Changes to a nanobody against a Lactobacillus bacteriocin immunity protein

The starting design was a 117-residue nanobody (VHH) set against a helical face of its target, a bacteriocin immunity protein from Lactobacillus. Every structure and outcome described here was predicted by computation, and none was measured.

Target sequence: METSSSEKLRQDIFNYLLRNENRDFEKDYQAIINTILIAVNAEDLYSMTNREVHYARLVFNKIMETRALVDGGKDE

Starting design: QVQLVESGGGLVQAGDSLRLSCAASGRYDSIFAMGWFRQAPGKERERVASIIVENDKIDYADSVKGRFTISRDNAKRTLYLQMNTLKPEDTAVYYCAALDRSGRFYWGQGTQVTVSS

A model of the two together, with the target as the first chain:
């Protein structure tokens, strides 16, 4: 019921990886989180402002797009 | 922070059932998702089943779908894995895992499941 924009982003990342990854889930999840945090210069996804969450989602969308291209066009 | 303790593993024959339990303690209200992973000798650790705590959305690996059931007793802070129709390829150390809202993973020590043919 109580879902912040940052929590919804984390849910979307989690659900994406469940559909598209069937090996070391922990490593993949951590790598994506770290990439986003570096890109938006934030300490963690929990404490981001709404502005930072907006940019974090843009980074996540690009990660999804790029991985789809690398995987040879798998539907996501 | 969060501590996880697995139980219920053992040696069984193909076709048998086992039920694994994972008791959680600590900051349980900070957990975003829980799940079961397994690692067989010489193989990478793989996800078996997971559940998102706030909406109870469940996902299973294809290799266990239809045979394994993940469930949760929130009052007891316990995660379960009901494993039916066990096969020798299910032999592994099974780990309970929790992912908190900050993105940190917590792991239990594991419980051995051995399925003889």
């Amino acid at each position: 019921m109580e879902t912040s924009s940052s929590e919804k982003l984390r849910q979307d990342i989690f659900n994406y990886l469940l559909r598209n990854e069937n090996r070391d889930f922990e490593k993949d999840y951590q790598a994506i989180i770290n990439t986003i945090l570096i890109a938006v210069n934030a300490e963690d996804l929990y404490s981001m402002t709404n502005r930072e969450v907006h940019y974090a989602r843009l980074v996540f969308n690009k990660i999804m797009e790029t991985r789809a291209l690398v995987d040879g066009g798998k539907d996501e | 922070q969060v501590q996880l303790v697995e139980s219920g593993g053992g040696l069984v024959q193909a076709g048998d059932s086992l039920r694994l339990s994972c008791a959680a303690s600590g900051r349980y209200d900070s957990i975003f998702a829980m799940g079961w992973f397994r690692q067989a000798p010489g193989k990478e650790r793989e996800r078996v089943a997971s559940i998102i705590v706030e909406n109870d959305k469940i996902d299973y690996a294809d290799s266990v779908k239809g045979r394994f059931t993940i469930s949760r007793d929130n009052a007891k802070r316990t995660l379960y894995l009901q494993m039916n129709t066990l096969k020798p390829e299910d032999t592994a150390v099974y780990y309970c895992a929790a992912l908190d809202r900050s993105g940190r993973f917590y792991w239990g020590q594991g419980t051995q499941v051995t399925v003889s043919s």

Residues are numbered sequentially along each chain, without an antibody scheme, and belong to the binder unless marked as the target's.

Phe32 and Ala33 of CDR1, Ser50 and Ile52 of CDR2, and Leu99 of CDR3 gathered around target Phe14. Phe32 also touched target Arg10, and Leu99 reached target Tyr29. Phe105 of CDR3 lay against target Phe25, Glu26, Tyr29 and Gln30. From the framework, Phe37 met target Phe25, Arg45 formed a salt bridge with target Glu26, and Trp107 hydrogen-bonded to the same glutamate. Arg47 and Asp59 rested on target Leu18, while Glu54 sat near the like charge of target Glu7.

Each round began from the parent sequence, meaning the best design up to that point.

Round 1. Carrying Phe32Leu, the modelled complex appeared less stable than that of the parent sequence, and the change was dropped. The CDR1 ring had lain against target Arg10 and Phe14, whereas the leucine variant could not be placed reliably. A flat ring probably suits these arginine and aromatic neighbours better than a smaller, branched side chain.

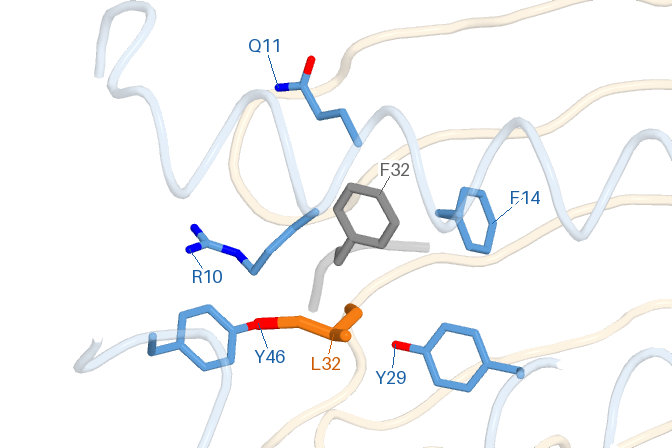
Phe32Leu, with the old side chain in gray, the new one in orange, and target residues including Arg10 and Phe14 in blue. Each close-up shows one of several predicted models, with close polar atoms joined by dashes; the description keeps to bonds found in a majority of the models.

Round 2. The Arg101Tyr variant was predicted to bind far more tightly than the parent sequence. In CDR3, Arg101 had made no lasting contact. Tyrosine settled against target Arg10, Asp44 and Tyr46, and its backbone hydrogen-bonded to that of target Leu45. The pose shifted, bringing Leu99 onto target Phe25 and adding hydrogen bonds between the Asp100 backbone and target Tyr29, and between Ser102 and the backbone of target Glu43. Replacing a positive charge near target Arg10 with a ring able to pack there plausibly helped. The change was carried forward.

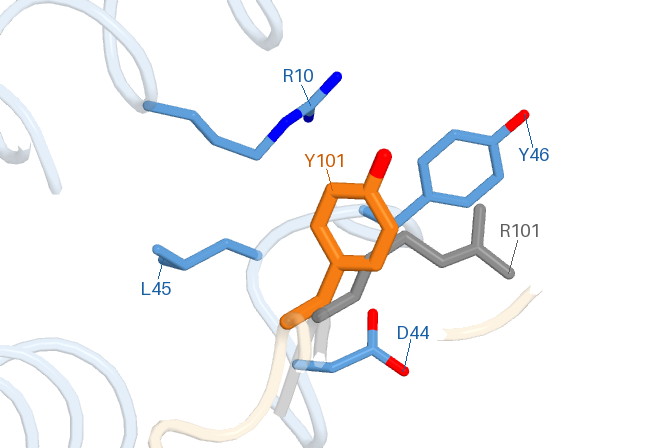
Arg101Tyr with target Arg10, Asp44, Leu45 and Tyr46, the old binder overlaid on the new pose.

Round 3. Per the model, binding after Asn55His moved sharply downward relative to the parent sequence. Asn55 in CDR2 had hydrogen-bonded to target Gln11. Histidine kept that bond, leaned on the same residue and added a bond to target Glu7, so the contacts did not explain the loss. Asn55 stayed.

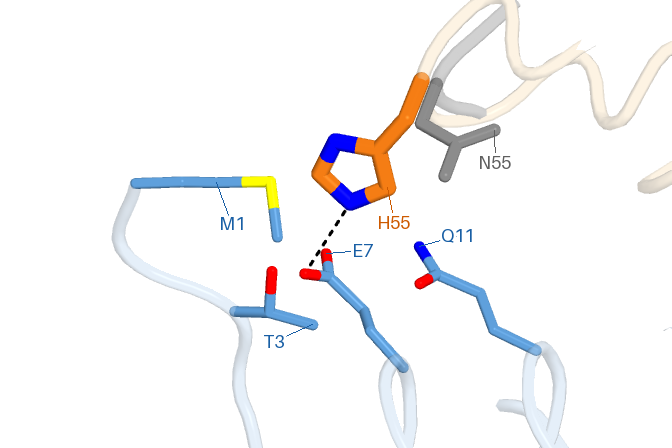
Asn55His near target Thr3, Glu7 and Gln11.

Round 4. In terms of predicted binding, Phe105His was a large step backward from the parent sequence. Phe105 had covered target Phe25, Glu26 and Tyr29, and with histidine no dependable pose emerged. A smaller, more polar ring seemed a poor match for this largely aromatic patch, and it was not kept.

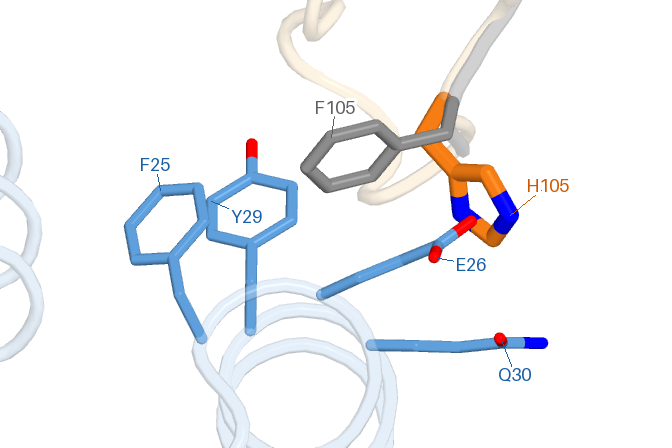
Phe105His beside target Phe25, Glu26, Tyr29 and Gln30.

Round 5. The Phe105Met variant was assessed next, and its computed binding was far weaker than that of the parent sequence. Its position on the target was uncertain. Methionine is nonpolar, so hydrophobicity alone apparently could not replace the ring's fit against target Phe25 and Tyr29. The parent sequence stood.

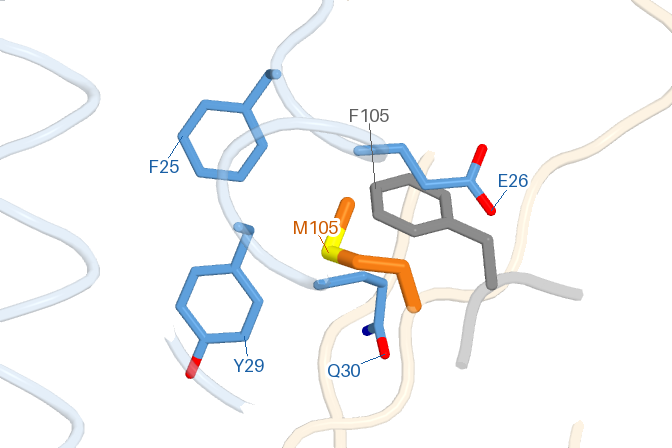
Phe105Met with target Phe25, Glu26, Tyr29 and Gln30.

Round 6. With Phe105Gln, the predicted complex looked much less stable than that of the parent sequence, and the change was discarded. The ring's packing gave way to an unresolved pose. Glutamine is flexible and polar, and presumably offered neither the shape nor the nonpolar surface of phenylalanine.

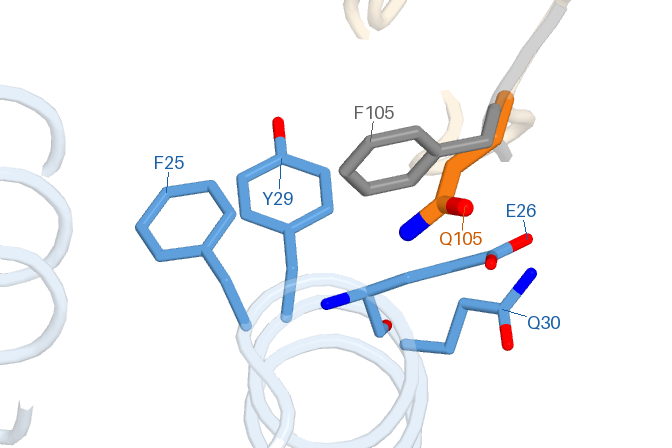
Phe105Gln laid onto the earlier design's pose, with target Phe25, Glu26, Tyr29 and Gln30.

Round 7. The Asn55Asp + Leu99Phe + Gly103Ala variant was expected to bind far less tightly than the parent sequence. Asn55 had bonded to target Gln11, Leu99 had contacted target Phe25 and Tyr29, and Gly103 in CDR3 had only grazed target Tyr29, Gln30 and Ile33. No clear arrangement replaced these contacts. Added bulk in CDR3 or the new charge in CDR2 could have been responsible, and none of the changes was retained.

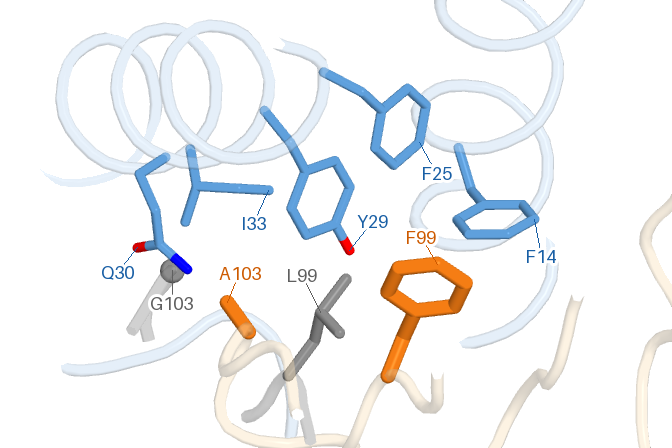
Leu99Phe + Gly103Ala among target Phe14, Phe25, Tyr29, Gln30 and Ile33.

Round 8. After Phe32Tyr + Asp59Glu + Gly103Ser, modelled binding fell far below that of the parent sequence, and the set was dropped. Each change enlarged a residue facing the target: Phe32 at target Arg10 and Phe14, Asp59 of CDR2 at target Leu18, and Gly103 near target Tyr29. Crowding was possible, but the variant had no trustworthy pose and the effects could not be separated.

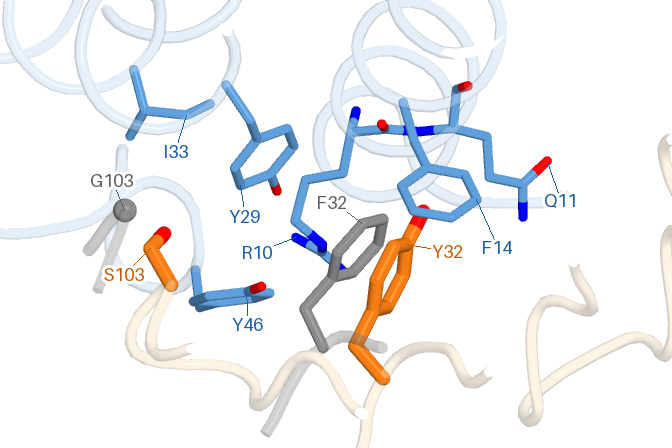
Phe32Tyr + Gly103Ser with target residues including Arg10, Phe14, Tyr29 and Ile33.

Round 9. For predicted binding, Leu99Asp was a major setback relative to the parent sequence. Leucine had nestled against target Phe25 and Tyr29, while the aspartate variant found no settled position. Burying a carboxylate against those rings would probably be costly, and Leu99 remained.

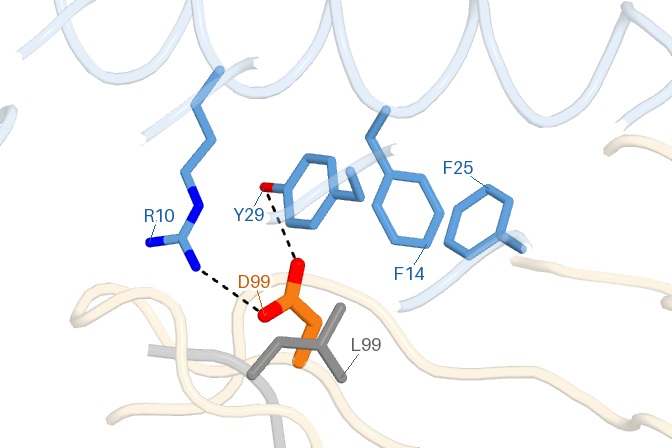
Leu99Asp amid target Arg10, Phe14, Phe25 and Tyr29.

Round 10. When Phe32Asn was assessed, its computed binding was much weaker than that of the parent sequence. The packing against target Arg10 and Phe14 could no longer be established. Together with the leucine result, this suggested that the site needed a broad ring and tolerated a small polar amide poorly. Phe32 was kept.

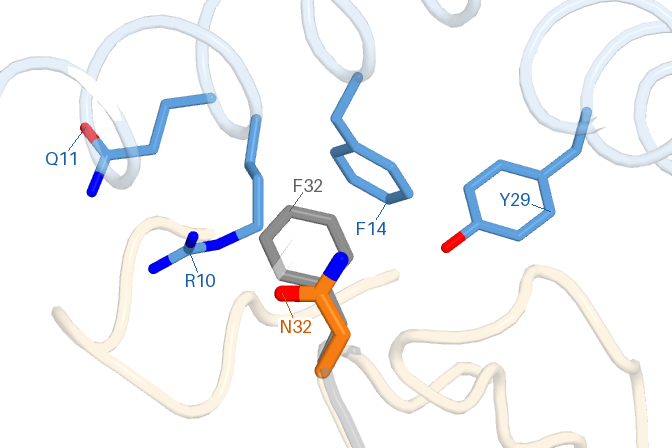
Phe32Asn laid onto the earlier design's pose, with target Arg10, Gln11, Phe14 and Tyr29.

Round 11. Carrying Ala33Ile, the modelled complex appeared far less stable than that of the parent sequence. The alanine methyl in CDR1 had touched target Phe14, and the isoleucine variant could not be located with confidence. There was probably too little room for a branched side chain, and alanine stayed.

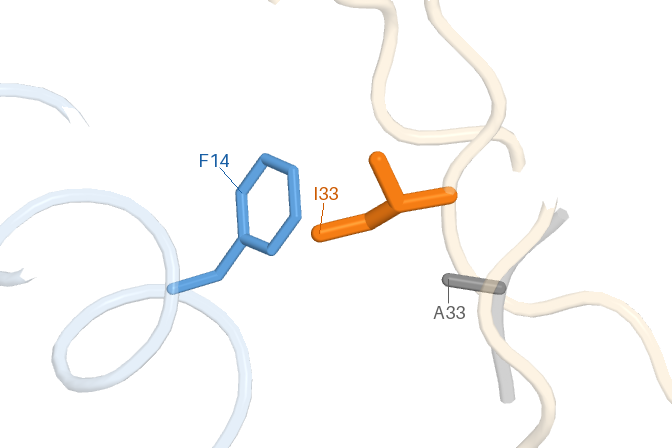
Ala33Ile next to target Phe14.

Round 12. The Gly103Thr variant was predicted to bind much less tightly than the parent sequence and was set aside. Glycine's light contact with target Tyr29, Gln30 and Ile33 gave way to an ill-defined pose. Threonine branches close to the backbone, which may not have suited this part of CDR3.

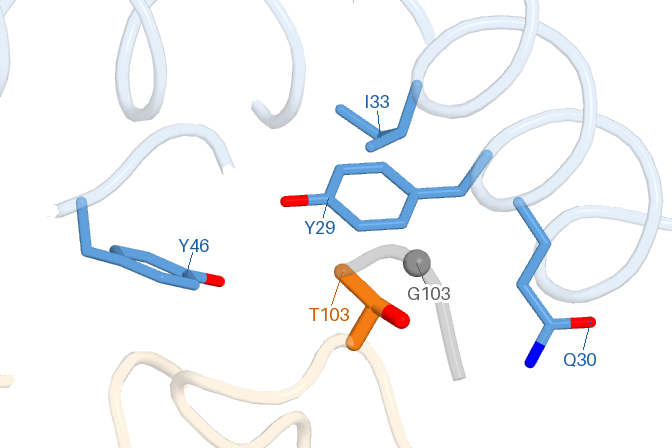
Gly103Thr with target Tyr29, Gln30, Ile33 and Tyr46.

Round 13. Per the model, Ser102Trp moved binding steeply downward from the parent sequence. This CDR3 serine had hydrogen-bonded to the backbone of target Glu43, and no reliable placement was found with tryptophan. Either the lost hydroxyl or the bulky indole might have accounted for that. Serine was retained.

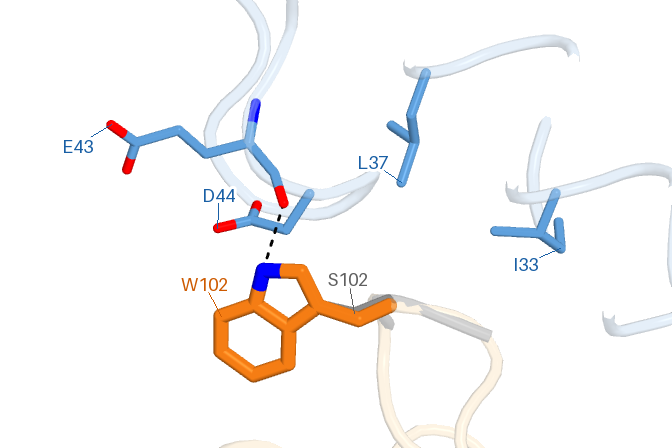
Ser102Trp near target Ile33, Leu37, Glu43 and Asp44.

Round 14. In terms of predicted binding, Gly103Asp was an improvement over the parent sequence. Where glycine had merely brushed the surface, aspartate formed a salt bridge with target Arg10, hydrogen-bonded to target Tyr29 and packed against target Tyr29 and Ile33. Its backbone also bonded to target Gln30. A carboxylate able to pair with both an arginine and a tyrosine probably supplied what threonine could not.

The pose shifted as well. Phe32 reached target Gln11, and Leu99 left target Phe25. Glu54 moved away from target Glu7, lost a salt bridge it had been making with target Arg10, and gained hydrogen bonds to target Thr3 and Gln11. Gly103Asp joined Arg101Tyr in the parent sequence.

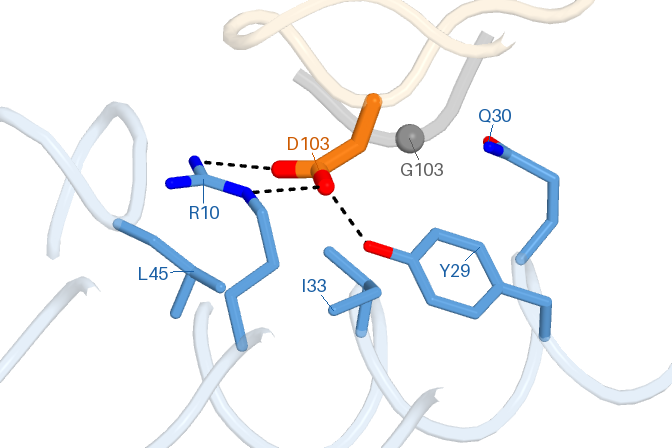
Gly103Asp with target Arg10, Tyr29, Gln30 and Ile33, the old binder overlaid on the new pose.

Round 15. Next assessed was Ser50Asn + Asp103Leu + Arg104Leu, whose computed binding was far weaker than that of the parent sequence. Ser50 had touched target Phe14, Asp103 had engaged target Arg10 and Tyr29, and Arg104 in CDR3 had just skimmed target Gln30. The new contacts were indeterminate. Removing the carboxylate was a plausible cause, though it was not tested alone, and the set was discarded.

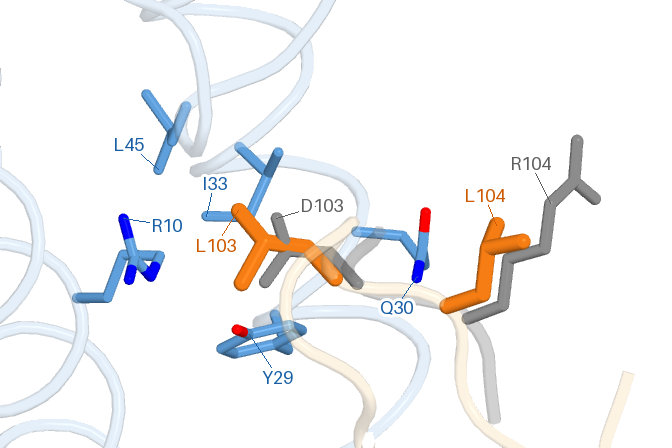
Asp103Leu + Arg104Leu with target Arg10, Tyr29, Gln30, Ile33 and Leu45.

Round 16. With Ile52Val + Asp59Tyr + Tyr101Pro, the predicted complex looked far less stable than that of the parent sequence. Ile52 had met target Gln11 and Phe14, and Asp59 target Leu18. Tyr101 by now lay against target Glu7 and Arg10, with a backbone hydrogen bond to the latter. The variant gave no convincing pose. Proline removed a ring and may have distorted CDR3, but the CDR2 changes could also have mattered. None was kept.

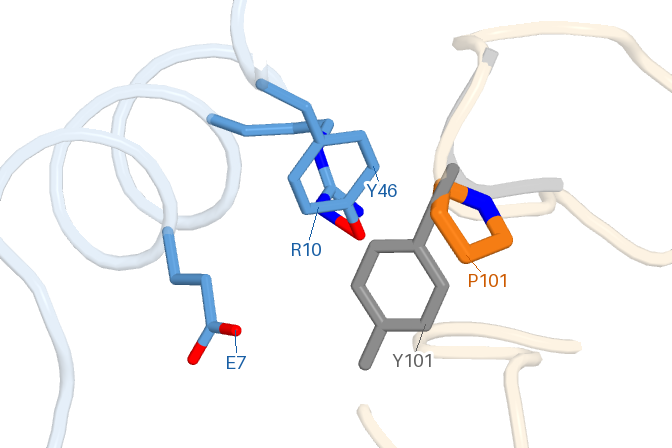
Tyr101Pro beside target Glu7, Arg10 and Tyr46.

Round 17. The Ala33Thr + Tyr101Leu + Phe105Tyr variant was expected to bind much less tightly than the parent sequence and was dropped. It added bulk beside target Phe14, took away the ring at target Glu7 and Arg10, and put a hydroxyl on the ring facing target Phe25, Glu26 and Tyr29. Its placement was unclear, and no single change could be blamed.

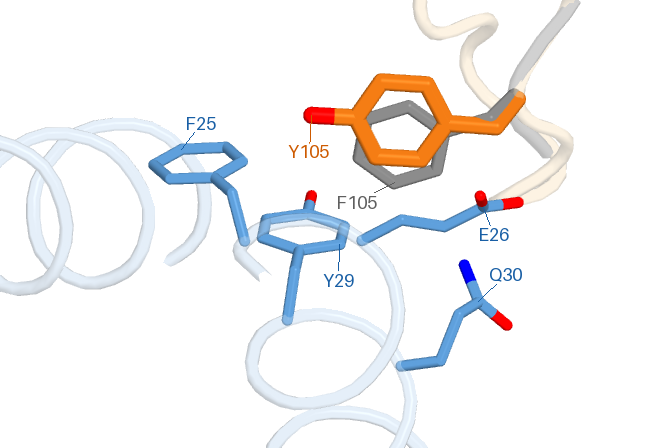
Phe105Tyr laid onto the earlier design's pose, with target Phe25, Glu26, Tyr29 and Gln30.

Round 18. Per the model, binding after Ile52Gln + Lys57Asn + Asp100Leu moved upward relative to the parent sequence. Ile52 had rested against target Gln11 and Phe14; glutamine kept the latter contact and hydrogen-bonded to target Asn15. Lys57 in CDR2 had scarcely reached that asparagine, and Asn57 had no persistent partner. Neither Asp100, at this stage, nor Leu100 held a steady contact from CDR3. Glu54 lost its bonds to target Thr3 and Gln11. Glutamine's ability both to pack and to hydrogen-bond may have helped, but its contribution was not isolated. All three changes were carried forward.

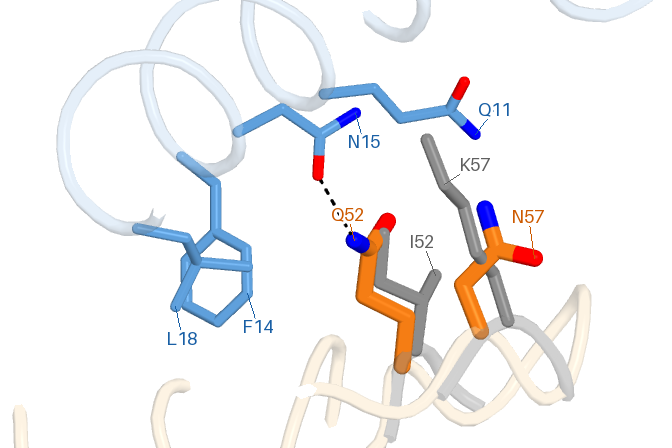
Ile52Gln + Lys57Asn with target Gln11, Phe14, Asn15 and Leu18.

The best design overall carried Ile52Gln + Lys57Asn + Asp100Leu + Arg101Tyr + Gly103Asp. It was predicted to bind far better than the starting design, and its interface was modelled with confidence.

Final design: QVQLVESGGGLVQAGDSLRLSCAASGRYDSIFAMGWFRQAPGKERERVASIQVENDNIDYADSVKGRFTISRDNAKRTLYLQMNTLKPEDTAVYYCAALLYSDRFYWGQGTQVTVSS

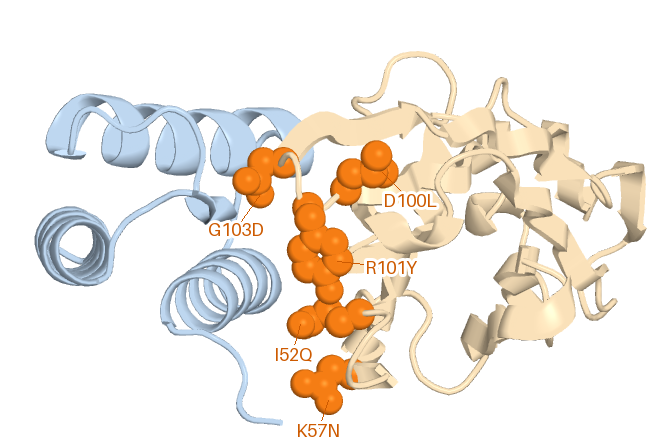
The whole final complex, with the target in pale blue, the binder in pale orange and the side chains that differ from the start as orange spheres.

The predictions favored a binder that covered target Phe14, Phe25 and Tyr29 with closely fitting nonpolar side chains: phenylalanine at 32 and 105, a small alanine at 33 and leucine at 99. Around target Arg10, they favored tyrosine over arginine at 101, and an aspartate at 103 that could also bond to target Tyr29. Glutamine at 52, reaching target Asn15, was favored in company with Asn57 and Leu100. Phe37, Arg47, Asp59 and Trp107 completed the interface at target Leu18, Phe25 and Glu26, though none was varied alone.

The predictions argued against smaller or more polar replacements for the rings at 32 and 105, a negative charge at 99, added bulk at 33 or 102, histidine at 55 and threonine at 103. On the whole, they favored preserving the nonpolar core and adding well-matched contacts from CDR3 positions that had made little or no contact.